# Shaping an antibody interface against ThiS

ThiS is a small sulfur carrier in thiamine biosynthesis, and the version targeted here comes from an unclassified Saccharospirillum. The site spans a patch of β-sheet, neighbouring loops, the edge of a helix and the C-terminal tail.

Target sequence: MALFVNGEVVQLDSGTTLAALMNERYGERDNMAVALNRMVVPRADWARTELNQADRLDVFHAVAGG

Starting antibody Fv: VH: EVQLVESGGGLVQPGGSLRLSCATSGFTSDVYSESWVRQPPGKALEWLGFIFTYGDSGTTEYSASVKGRFSISRDNSQSILYLQMNTLRAEDSATYYCARVDYRRGTPGYWGQGTSVTVSS VL: DIVMTQSPSSLAVSAGEKVTMSCKSSQSVYDDFYDADALAWYQQKPGQSPKLLIYWASNRESGVPDRFTGSGSGTDFTLTINGVQAEDLAVYYCKQSVSLTTFGGGTKLELK

Folding the sequences together gives this model.
Amino acid sequence: MALFVNGEVVQLDSGTTLAALMNERYGERDNMAVALNRMVVPRADWARTELNQADRLDVFHAVAGG
Amino acid sequence: EVQLVESGGGLVQPGGSLRLSCATSGFTSDVYSESWVRQPPGKALEWLGFIFTYGDSGTTEYSASVKGRFSISRDNSQSILYLQMNTLRAEDSATYYCARVDYRRGTPGYWGQGTSVTVSS
Amino acid sequence: DIVMTQSPSSLAVSAGEKVTMSCKSSQSVYDDFYDADALAWYQQKPGQSPKLLIYWASNRESGVPDRFTGSGSGTDFTLTINGVQAEDLAVYYCKQSVSLTTFGGGTKLELK
């Protein structure tokens, strides 16, 4: 499937979770936030959030220390 | 219009506590980071910590110099950022600023005017 | 912790001269999430709050005159003022934000 991460097209396997995408692409990093189709997804929900074709993700990192 | 306004500074004895407030207004994002930065008279800026807010959640990080003594919190409904300062020492005397990060810039672009804290017998 | 070393600690120049000041970090300040050096320059005039001048090493903040130029990469950064004016009297701080946040000690600019 194809979806958008910060405007970039990303190819993923069907059934990929948000947690899997975040871990693969960014590793384990604190102070990350994600909006899926303009809705903030709390970090506790990432593992149970499945991604779909043409989803739009906006990913934020608090630049360490601000 | 975007604003940050610090308050709550004053004179306090060593070992005492003080809570600073930073009223924020004019911001529209649900994802943001806010920092506390201090400056002793005639000295350099020193970052103290931040709160990273996203939706109803938030996380904090602190500099080693204040970790365990200071804590950062936020009342999201009132848009007020707090700095709780405990076990104050003379070297904590400074002007305290709050600041807000714009993620396009990756650094604080909005600063308050500061509030003064003096720790003295 | 990343140590930010600014030099010189102070300098005095005549109006219209070119000023160059250095900021060196003890480690790379490259941020792989943003693909850029997380290095900023702040101006602080007497009695005022810090004002952002330069972000991501070389981008001027809106409203900052084009006489201010940020350059450098990795661990070695420079702020240049091409044609110093009286209102540029301030202390200039660099700041990294790739690993927590650390300010440099500042460079004080004076006019003679």
């Amino acid at each position: 499937m194809a979806l958008f991460v910060n405007g970039e097209v990303v190819q993923l396997d069907s059934g990929t979770t948000l947690a899997a995408l975040m871990n693969e692409r960014y590793g384990e990093r604190d102070n990350m936030a994600v909006a899926l189709n303009r809705m903030v997804v709390p970090r506790a929900d990432w593992a149970r959030t499945e991604l779909n074709q043409a989803d739009r993700l906006d990913v934020f990192h608090a630049v360490a220390g601000g | 219009e975007v604003q940050l306004v610090e308050s709550g500074g004053g004179l306090v004895q060593p070992g005492g506590s003080l809570r600073l407030s930073c009223a924020t207004s004019g911001f529209t994002s649900d994802v943001y980071s806010e920092s506390w930065v201090r400056q002793p008279p005639g000295k350099a800026l020193e970052w103290l910590g931040f709160i990273f807010t996203y939706g109803d959640s938030g996380t904090t990080e602190y500099s080693a110099s204040v970790k365990g003594r200071f804590s950062i919190s936020r009342d999201n409904s009132q848009s007020i950022l707090y700095l709780q300062m405990n076990t104050l020492r003379a070297e904590d005397s400074a002007t305290y600023y709050c600041a807000r990060v714009d993620y396009r810039r990756g650094t604080p672009g909005y600063w308050g005017q500061g509030t003064s804290v003096t720790v003295s017998s | 912790d990343i140590v930010m070393t600014q030099s010189p600690s102070s300098l005095a120049v005549s109006a219209g001269e070119k000023v160059t000041m250095s900021c060196k970090s003890s480690q790379s300040v490259y941020d792989d999430f943003y693909d850029a050096d997380a290095l900023a320059w702040y101006q602080q005039k007497p009695g005022q709050s810090p004002k952002l001048l330069i972000y991501w090493a070389s981008n001027r903040e809106s409203g900052v005159p084009d006489r201010f130029t940020g350059s450098g990469s990795g661990t070695d950064f420079t702020l240049t003022i091409n044609g110093v004016q009286a209102e540029d009297l301030a202390v200039y701080y660099c700041k990294q934000s790739v690993s927590l946040t650390t300010f440099g000690g500042g460079t004080k600019l004076e006019l003679k």

All structures and binding effects described here come from computation rather than measurement. Numbering is sequential along each chain. Antibody residues carry the label VH or VL, and unlabelled residues belong to ThiS. Each candidate is built from the running best and compared with it.

## The rim and the C-terminal tail

The first candidate changes VL Asp32 to Thr and VL Ser97 to Asp. The original aspartate forms a salt bridge with Arg29, and the serine shares a backbone hydrogen bond with Ala64. The pair is predicted to be neutral, so the starting design remains the running best. The bridge disappears, VL Asp97 rests against Gly65, and some other tail contacts lapse. The salt bridge therefore seems dispensable in this setting.

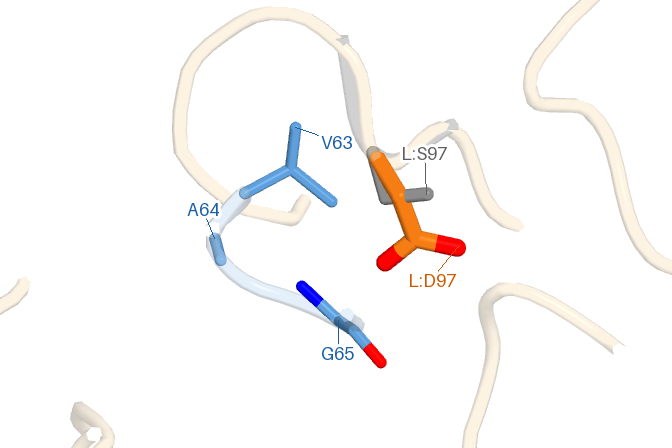
VL Ser97 to Asp near Val63, Ala64 and Gly65, with the old side chain gray, the new one orange and target residues blue. The close-ups each come from a single predicted structure, whose polar contacts are dashed; a bond that most other predictions lack is treated as absent in the text.

Next come VH Ser33 to Leu and VH Ser35 to Asp. The first serine grazes Ala62, and the second Gly65 and Gly66. This candidate is predicted to weaken binding and is dropped. It cannot be placed reliably on the target, so crowding or a buried charge beside the tail is only a conjecture.

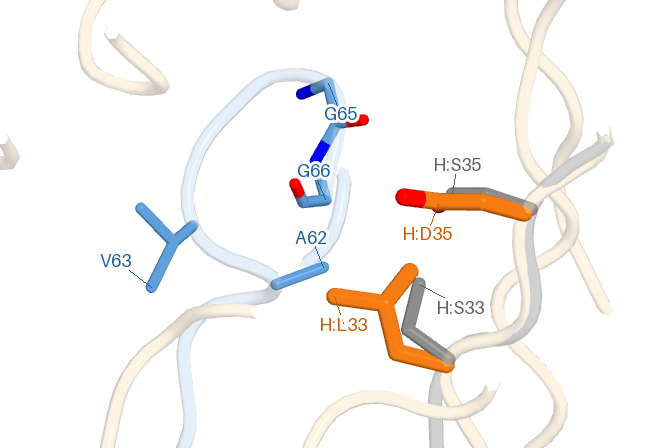
VH Ser33 to Leu and VH Ser35 to Asp, overlaid on the earlier pose near Ala62, Val63, Gly65 and Gly66.

Another candidate combines VH Thr59 to Trp, VL Tyr34 to Val and VL Trp56 to Phe. The threonine hydrogen-bonds to Asn31, the tyrosine bonds to the His61 backbone and leans on Val63, and the tryptophan brushes Val63. The combination is predicted to be deleterious and is set aside. Its binding geometry is uncertain, although removing hydrogen-bonding groups is a plausible cost.

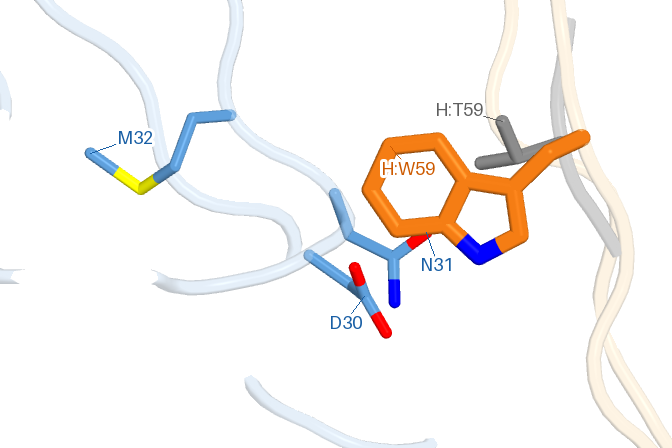
VH Thr59 to Trp, overlaid on the earlier pose near Asp30, Asn31 and Met32.

## CDR-H3 and the end of the last strand

VH Tyr103 lies against Ala62, while VL Ser97 has its backbone bond to Ala64. Changing VH Tyr103 to Arg and VL Ser97 to Gly is predicted to be tolerated, without displacing the running best. The arginine reaches Phe60, and the glycine keeps the bond, which needs no side chain.

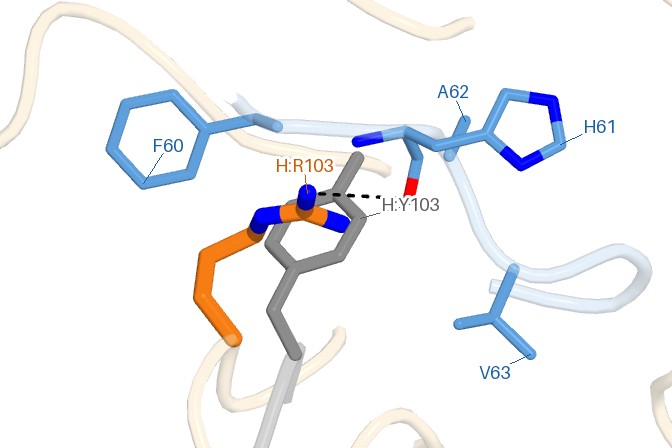
VH Tyr103 to Arg beside Phe60, His61, Ala62 and Val63.

The following candidate makes the substitutions VH Ser33 to Thr, VH Tyr103 to Leu and VH Arg105 to Asp. The serine and tyrosine both meet Ala62, the serine only faintly, and the arginine has no lasting partner. Together they are expected to enhance affinity greatly, and all three enter the running best.

The antibody shifts on the target. VH Thr33 presses against Ala62 and hydrogen-bonds to its backbone, VH Leu103 covers Phe60 and Ala62, and VH Asp105 stays clear. VH Phe52 gains Val40 and Phe60, and VH Tyr54 gains Ala35, while some Gly65 contacts are lost. A closer nonpolar fit over the sheet is a likely explanation, but no single substitution can be credited.

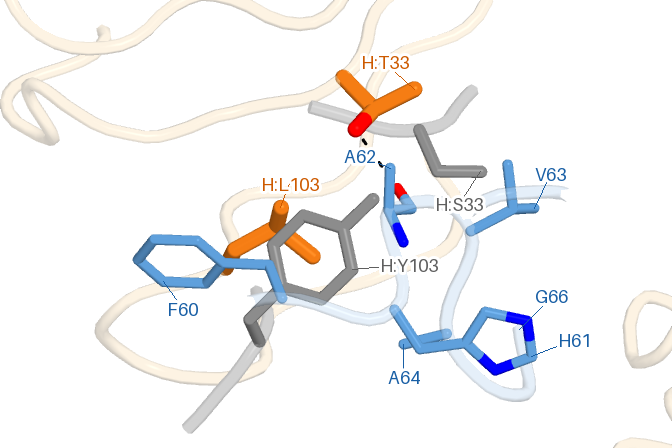
VH Tyr103 to Leu and VH Ser33 to Thr beside Phe60 through Ala64 and Gly66.

The reversal VH Thr33 to Ser, at that Ala62 contact, is then paired with VH Glu34 to Asp, at a position out of touch with ThiS. The candidate scores below the running best and is discarded. Serine keeps the hydrogen bond but loses the packing, suggesting that threonine's methyl group is useful. An indirect effect of VH Asp34 remains possible.

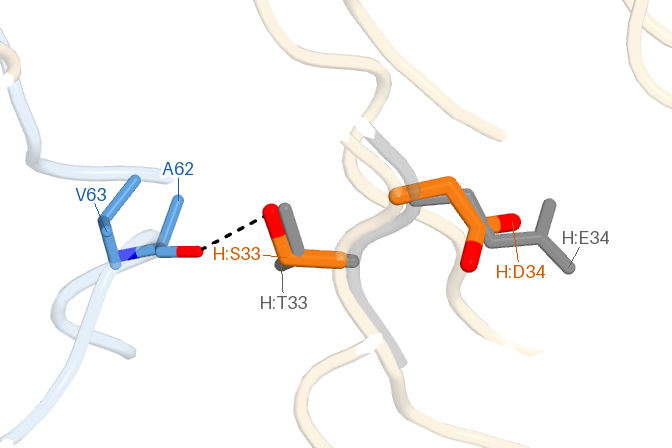
VH Thr33 to Ser and VH Glu34 to Asp, shown with Ala62 and Val63.

## The VL loops and the sheet face

VH Gly58 skims Val40, and the backbone of VL Val98 hydrogen-bonds to His61. The substitutions VH Gly58 to Leu and VL Val98 to Ser are expected to reduce affinity and are not kept. Leucine adds no firm contact, the His61 bond fades, and VL Leu100 loses a backbone bond to Asn31. CDR-L3 may have moved out of position.

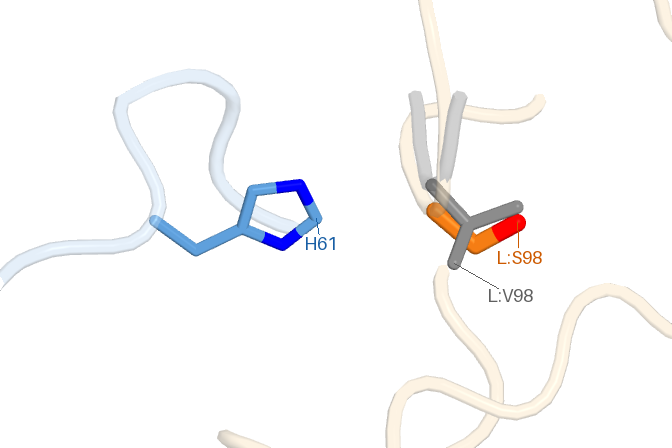
VL Val98 to Ser beside His61.

VL Ala40 sits against Gly66, and VL Thr101 lightly meets Val63. Changing VL Ala40 to Tyr and VL Thr101 to Ala is predicted to strengthen binding, giving a new running best. The tyrosine only grazes Val63, but VL Ala101, VH Trp47 and VH Phe50 now contact Ala64, and VH Thr33 bonds to the Val63 backbone. The pair appears to help the tail settle between the chains.

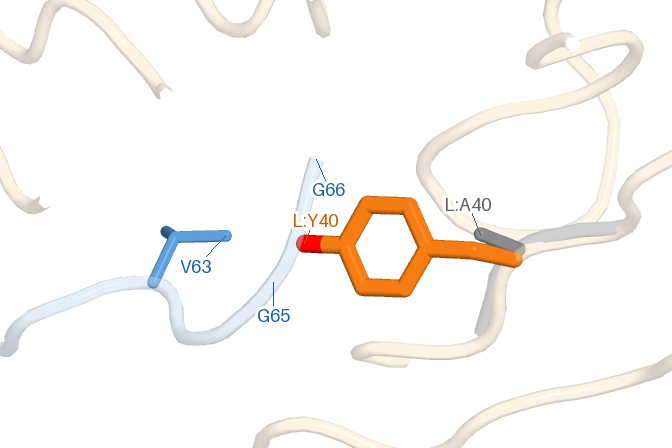
VL Ala40 to Tyr near Val63, Gly65 and Gly66.

The ring of VL Phe33 nestles among Tyr26, Met32, Val59, Phe60 and His61, and the VL Ser97 backbone now bonds to Asn31. VL Phe33 to Arg with VL Ser97 to Pro is predicted to be severely damaging and is rejected. Arginine bonds to Asn6 but retains only Phe60 from the pocket. Proline loses the Asn31 bond, and VL Tyr34 releases the His61 backbone. A flexible, charged side chain probably fills this largely nonpolar pocket poorly, though proline may share the blame.

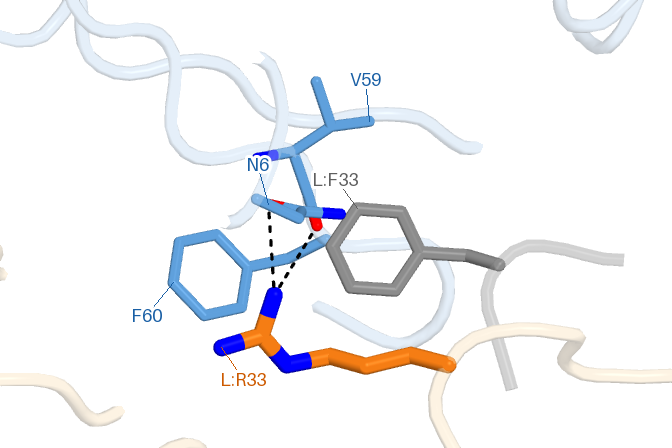
VL Phe33 to Arg near Asn6, Val59 and Phe60.

VH Tyr54 spans Ala35, Arg38, Val40, Asp58 and Phe60, hydrogen-bonding to Asp58, while VH Leu103 contacts Phe60 and Val63. A candidate with VH Tyr54 to Ile and VH Leu103 to Ala scores far below the running best, which stands. Isoleucine reaches only Val40 and Phe60, and alanine trades its packing for a backbone bond to Val63. Shrinking both side chains likely leaves too much nonpolar surface uncovered.

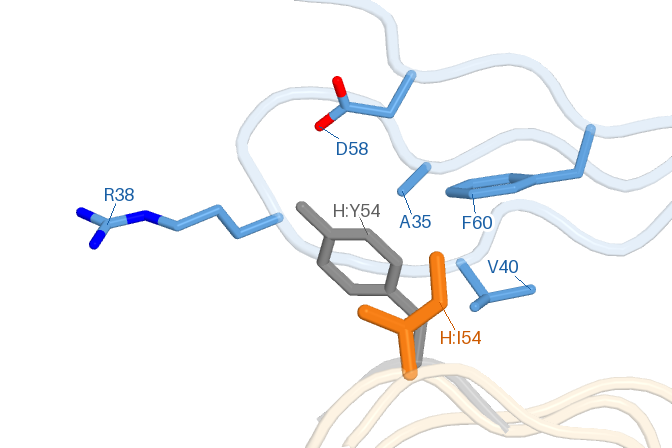
VH Tyr54 to Ile beside Ala35, Arg38, Val40, Asp58 and Phe60.

The next candidate carries VH Gly58 to Arg near Val40, VL Phe33 to Tyr in the pocket, and VL Ala101 to Ser against Ala64. It is predicted to weaken binding sharply and goes no further. Tyrosine bonds to Asn6 and the Val59 backbone but gives up Phe60 and His61. Serine leaves Ala64, and arginine only skims Val40. The new polar contacts apparently fail to repay the lost packing, although the three effects cannot be separated.

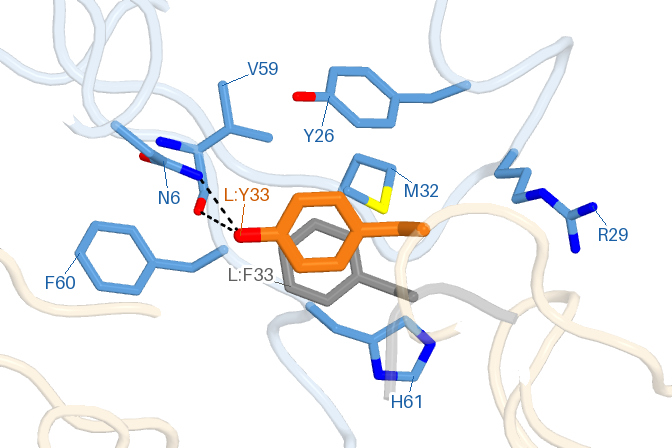
VL Phe33 to Tyr among Asn6, Tyr26, Arg29, Met32, Val59, Phe60 and His61.

VH Tyr54 to Phe removes the hydroxyl from the residue bonded to Asp58, and VH Gly58 to Ser adds a small side chain near Val40. The effect is predicted to be neutral, leaving the running best unchanged. Phenylalanine lies on Ala33 and Val40, and serine makes no persistent contact. The Asp58 hydrogen bond thus appears optional when the ring remains.

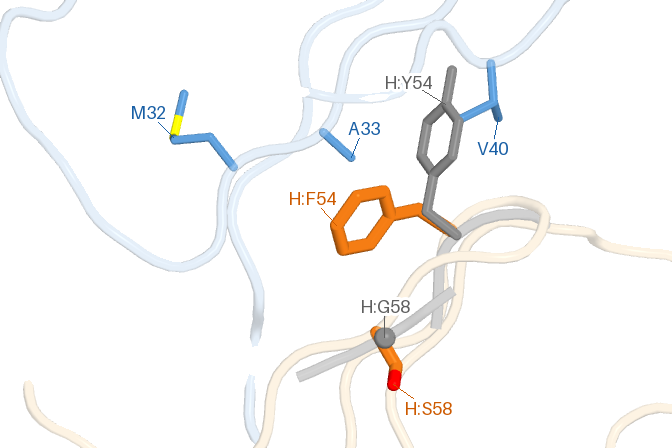
VH Tyr54 to Phe and VH Gly58 to Ser near Met32, Ala33 and Val40.

VH Gly58 to Tyr and VL Tyr40 to Asn alter residues that lightly touch Val40 and Val63, respectively. They are expected to reduce affinity greatly and are not adopted. VH Tyr58 still only brushes Val40, and VL Asn40 grazes Gly66. Such faint contacts do not explain so large an effect.

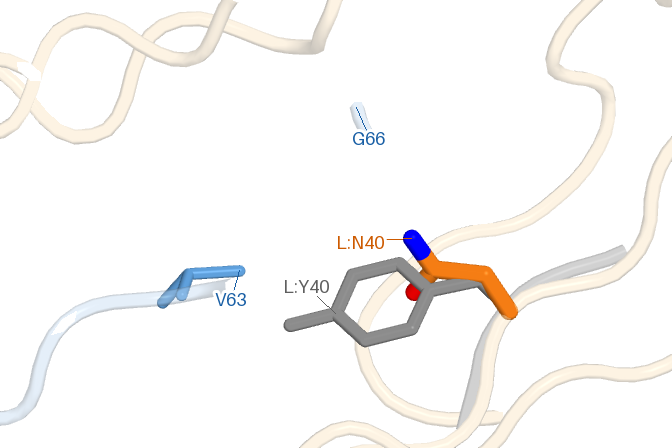
VL Tyr40 to Asn near Val63 and Gly66.

VH Arg100 to Thr changes a residue at the fringe of Gly65 and Gly66, and accompanies VL Phe33 to Thr in the pocket. The pair is predicted to be deleterious and is dropped. VH Thr100 keeps the faint tail contacts, whereas VL Thr33 retains only a trace of contact with Tyr26. The vacated pocket is the likelier cause.

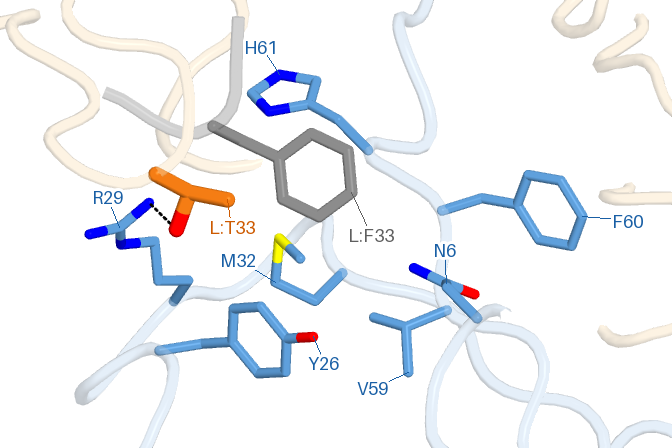
VL Phe33 to Thr, shown with Asn6, Tyr26, Arg29, Met32, Val59, Phe60 and His61.

## Around Val63

A further candidate combines VH Gly58 to Ser, VL Asp35 to Gly and VL Tyr40 to Ala. The old glycine skims Val40, the aspartate has no stable partner, and the tyrosine grazes Val63. It scores below the running best and is not retained. VL Ala40 is out of contact, and VH Thr33 loses its bond to Val63. Since VH Ser58 appeared in a neutral candidate, suspicion falls on the VL substitutions, perhaps through lost support for the tail.

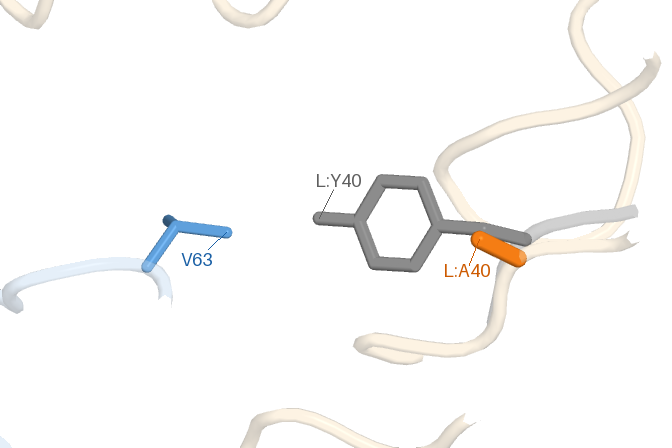
VL Tyr40 to Ala near Val63.

VL Tyr40 to Trp enlarges the ring beside Val63, while VL Lys95 to Arg replaces a hydrogen-bond donor to the Ala64 backbone. These are predicted to be tolerated, and the running best stays. Tryptophan meets Val63 more fully, and arginine keeps the bond while also resting on Ala64. Both seem to preserve the existing roles, with no clear benefit from the added contact.

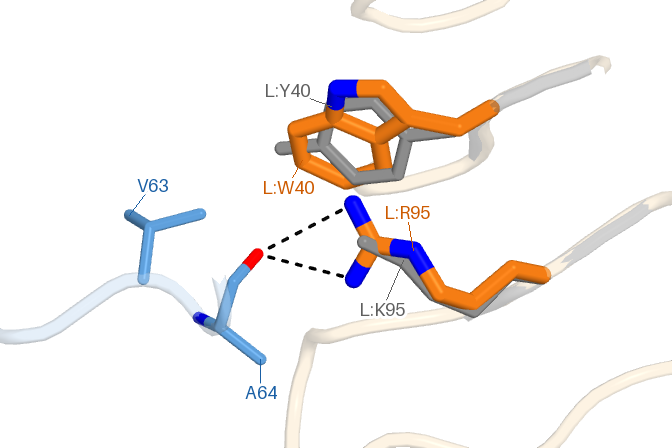
VL Lys95 to Arg and VL Tyr40 to Trp beside Val63 and Ala64.

VH Leu103 covers Phe60 and Val63, and VL Asp31 both contacts and hydrogen-bonds to His61. VH Leu103 to Tyr with VL Asp31 to Leu is predicted to weaken binding and is set aside. Tyrosine keeps the packing and adds a bond to the Val63 backbone, but VL Leu31 abandons His61 and only grazes Val63. Losing that polar partnership may be the main cost.

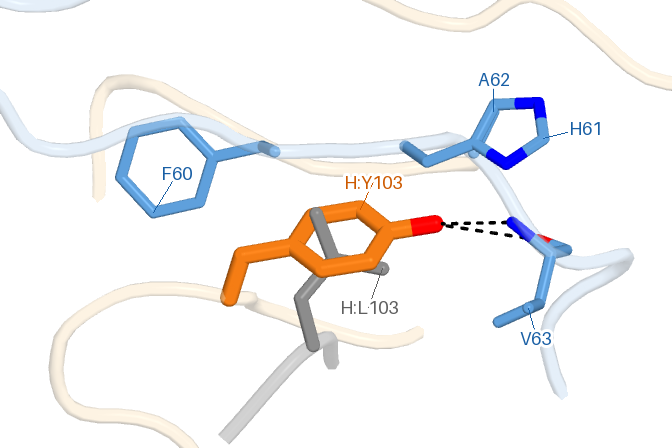
VH Leu103 to Tyr beside Phe60, His61, Ala62 and Val63.

Neither VH Gly106 nor VL Ala36 holds a lasting contact with ThiS. The substitutions VH Gly106 to Phe and VL Ala36 to Lys are predicted to be advantageous, and both join the running best. The new ring lies against Val63, while the lysine stays off the target. VH Gly109 gains a backbone bond with Gly66 as VL Tyr42 loses its packing there. Burying more of Val63 is a plausible reason, though an indirect contribution from the lysine is not excluded.

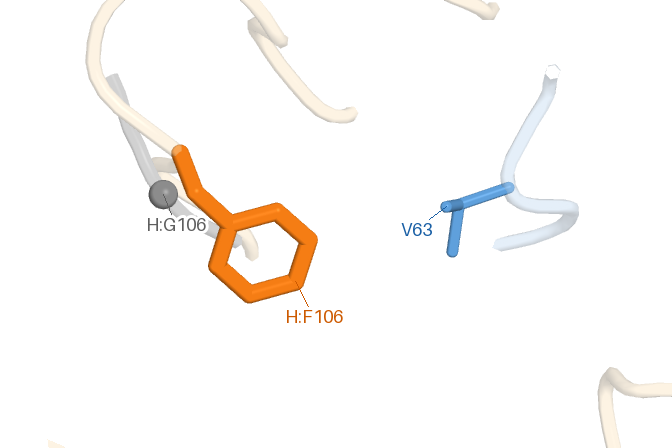
VH Gly106 to Phe beside Val63.

## The resulting interface

That candidate is the best overall. It carries VH Thr33, Leu103, Asp105 and Phe106, together with VL Lys36, Tyr40 and Ala101. Its interface is modelled with confidence, and it is predicted to bind far more strongly than the starting design.

Final antibody Fv: VH: EVQLVESGGGLVQPGGSLRLSCATSGFTSDVYTESWVRQPPGKALEWLGFIFTYGDSGTTEYSASVKGRFSISRDNSQSILYLQMNTLRAEDSATYYCARVDLRDFTPGYWGQGTSVTVSS VL: DIVMTQSPSSLAVSAGEKVTMSCKSSQSVYDDFYDKDALYWYQQKPGQSPKLLIYWASNRESGVPDRFTGSGSGTDFTLTINGVQAEDLAVYYCKQSVSLATFGGGTKLELK

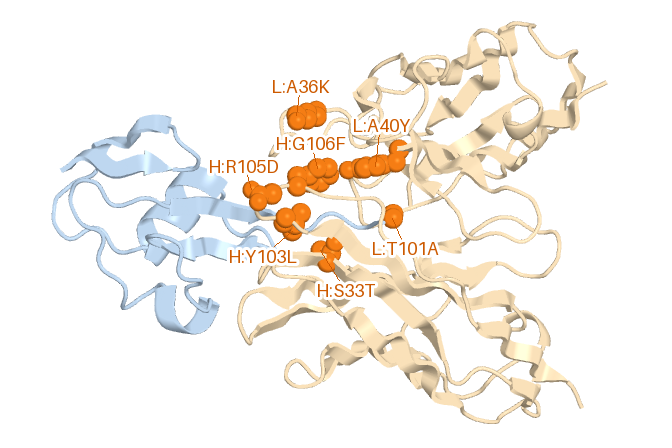
The whole final complex, with ThiS pale blue, the antibody pale orange and side chains that differ from the start as orange spheres.

Because the substitutions come in groups, lessons about single positions remain inferences. On the sheet, the predictions favor aromatic coverage: VL Phe33 in the pocket formed by Tyr26, Met32 and Val59 through His61, and Tyr or Phe at VH 54 over Ala33 and Val40. VH Phe50 and VH Phe52, never varied, cover Asn31 and Ala62.

Along the tail, the predictions favor nonpolar packing combined with hydrogen bonds to the target's backbone. VH Leu103 and VH Phe106 enclose Val63, and VH Thr33 supplies both kinds of contact there. An aromatic residue suits VL 40, alanine suits VL 101, and Lys or Arg at VL 95 can bond to Ala64.

The predictions disfavor polar or small replacements for VL Phe33, shrinking VH 54 and VH 103 together, and giving up hydrogen bonds to His61. Every candidate with a bulky residue at VH 58 also scores lower, so Gly or Ser is the safer choice. Above all, the modelled interface favors keeping its nonpolar surfaces covered over exchanging that coverage for extra hydrogen bonds.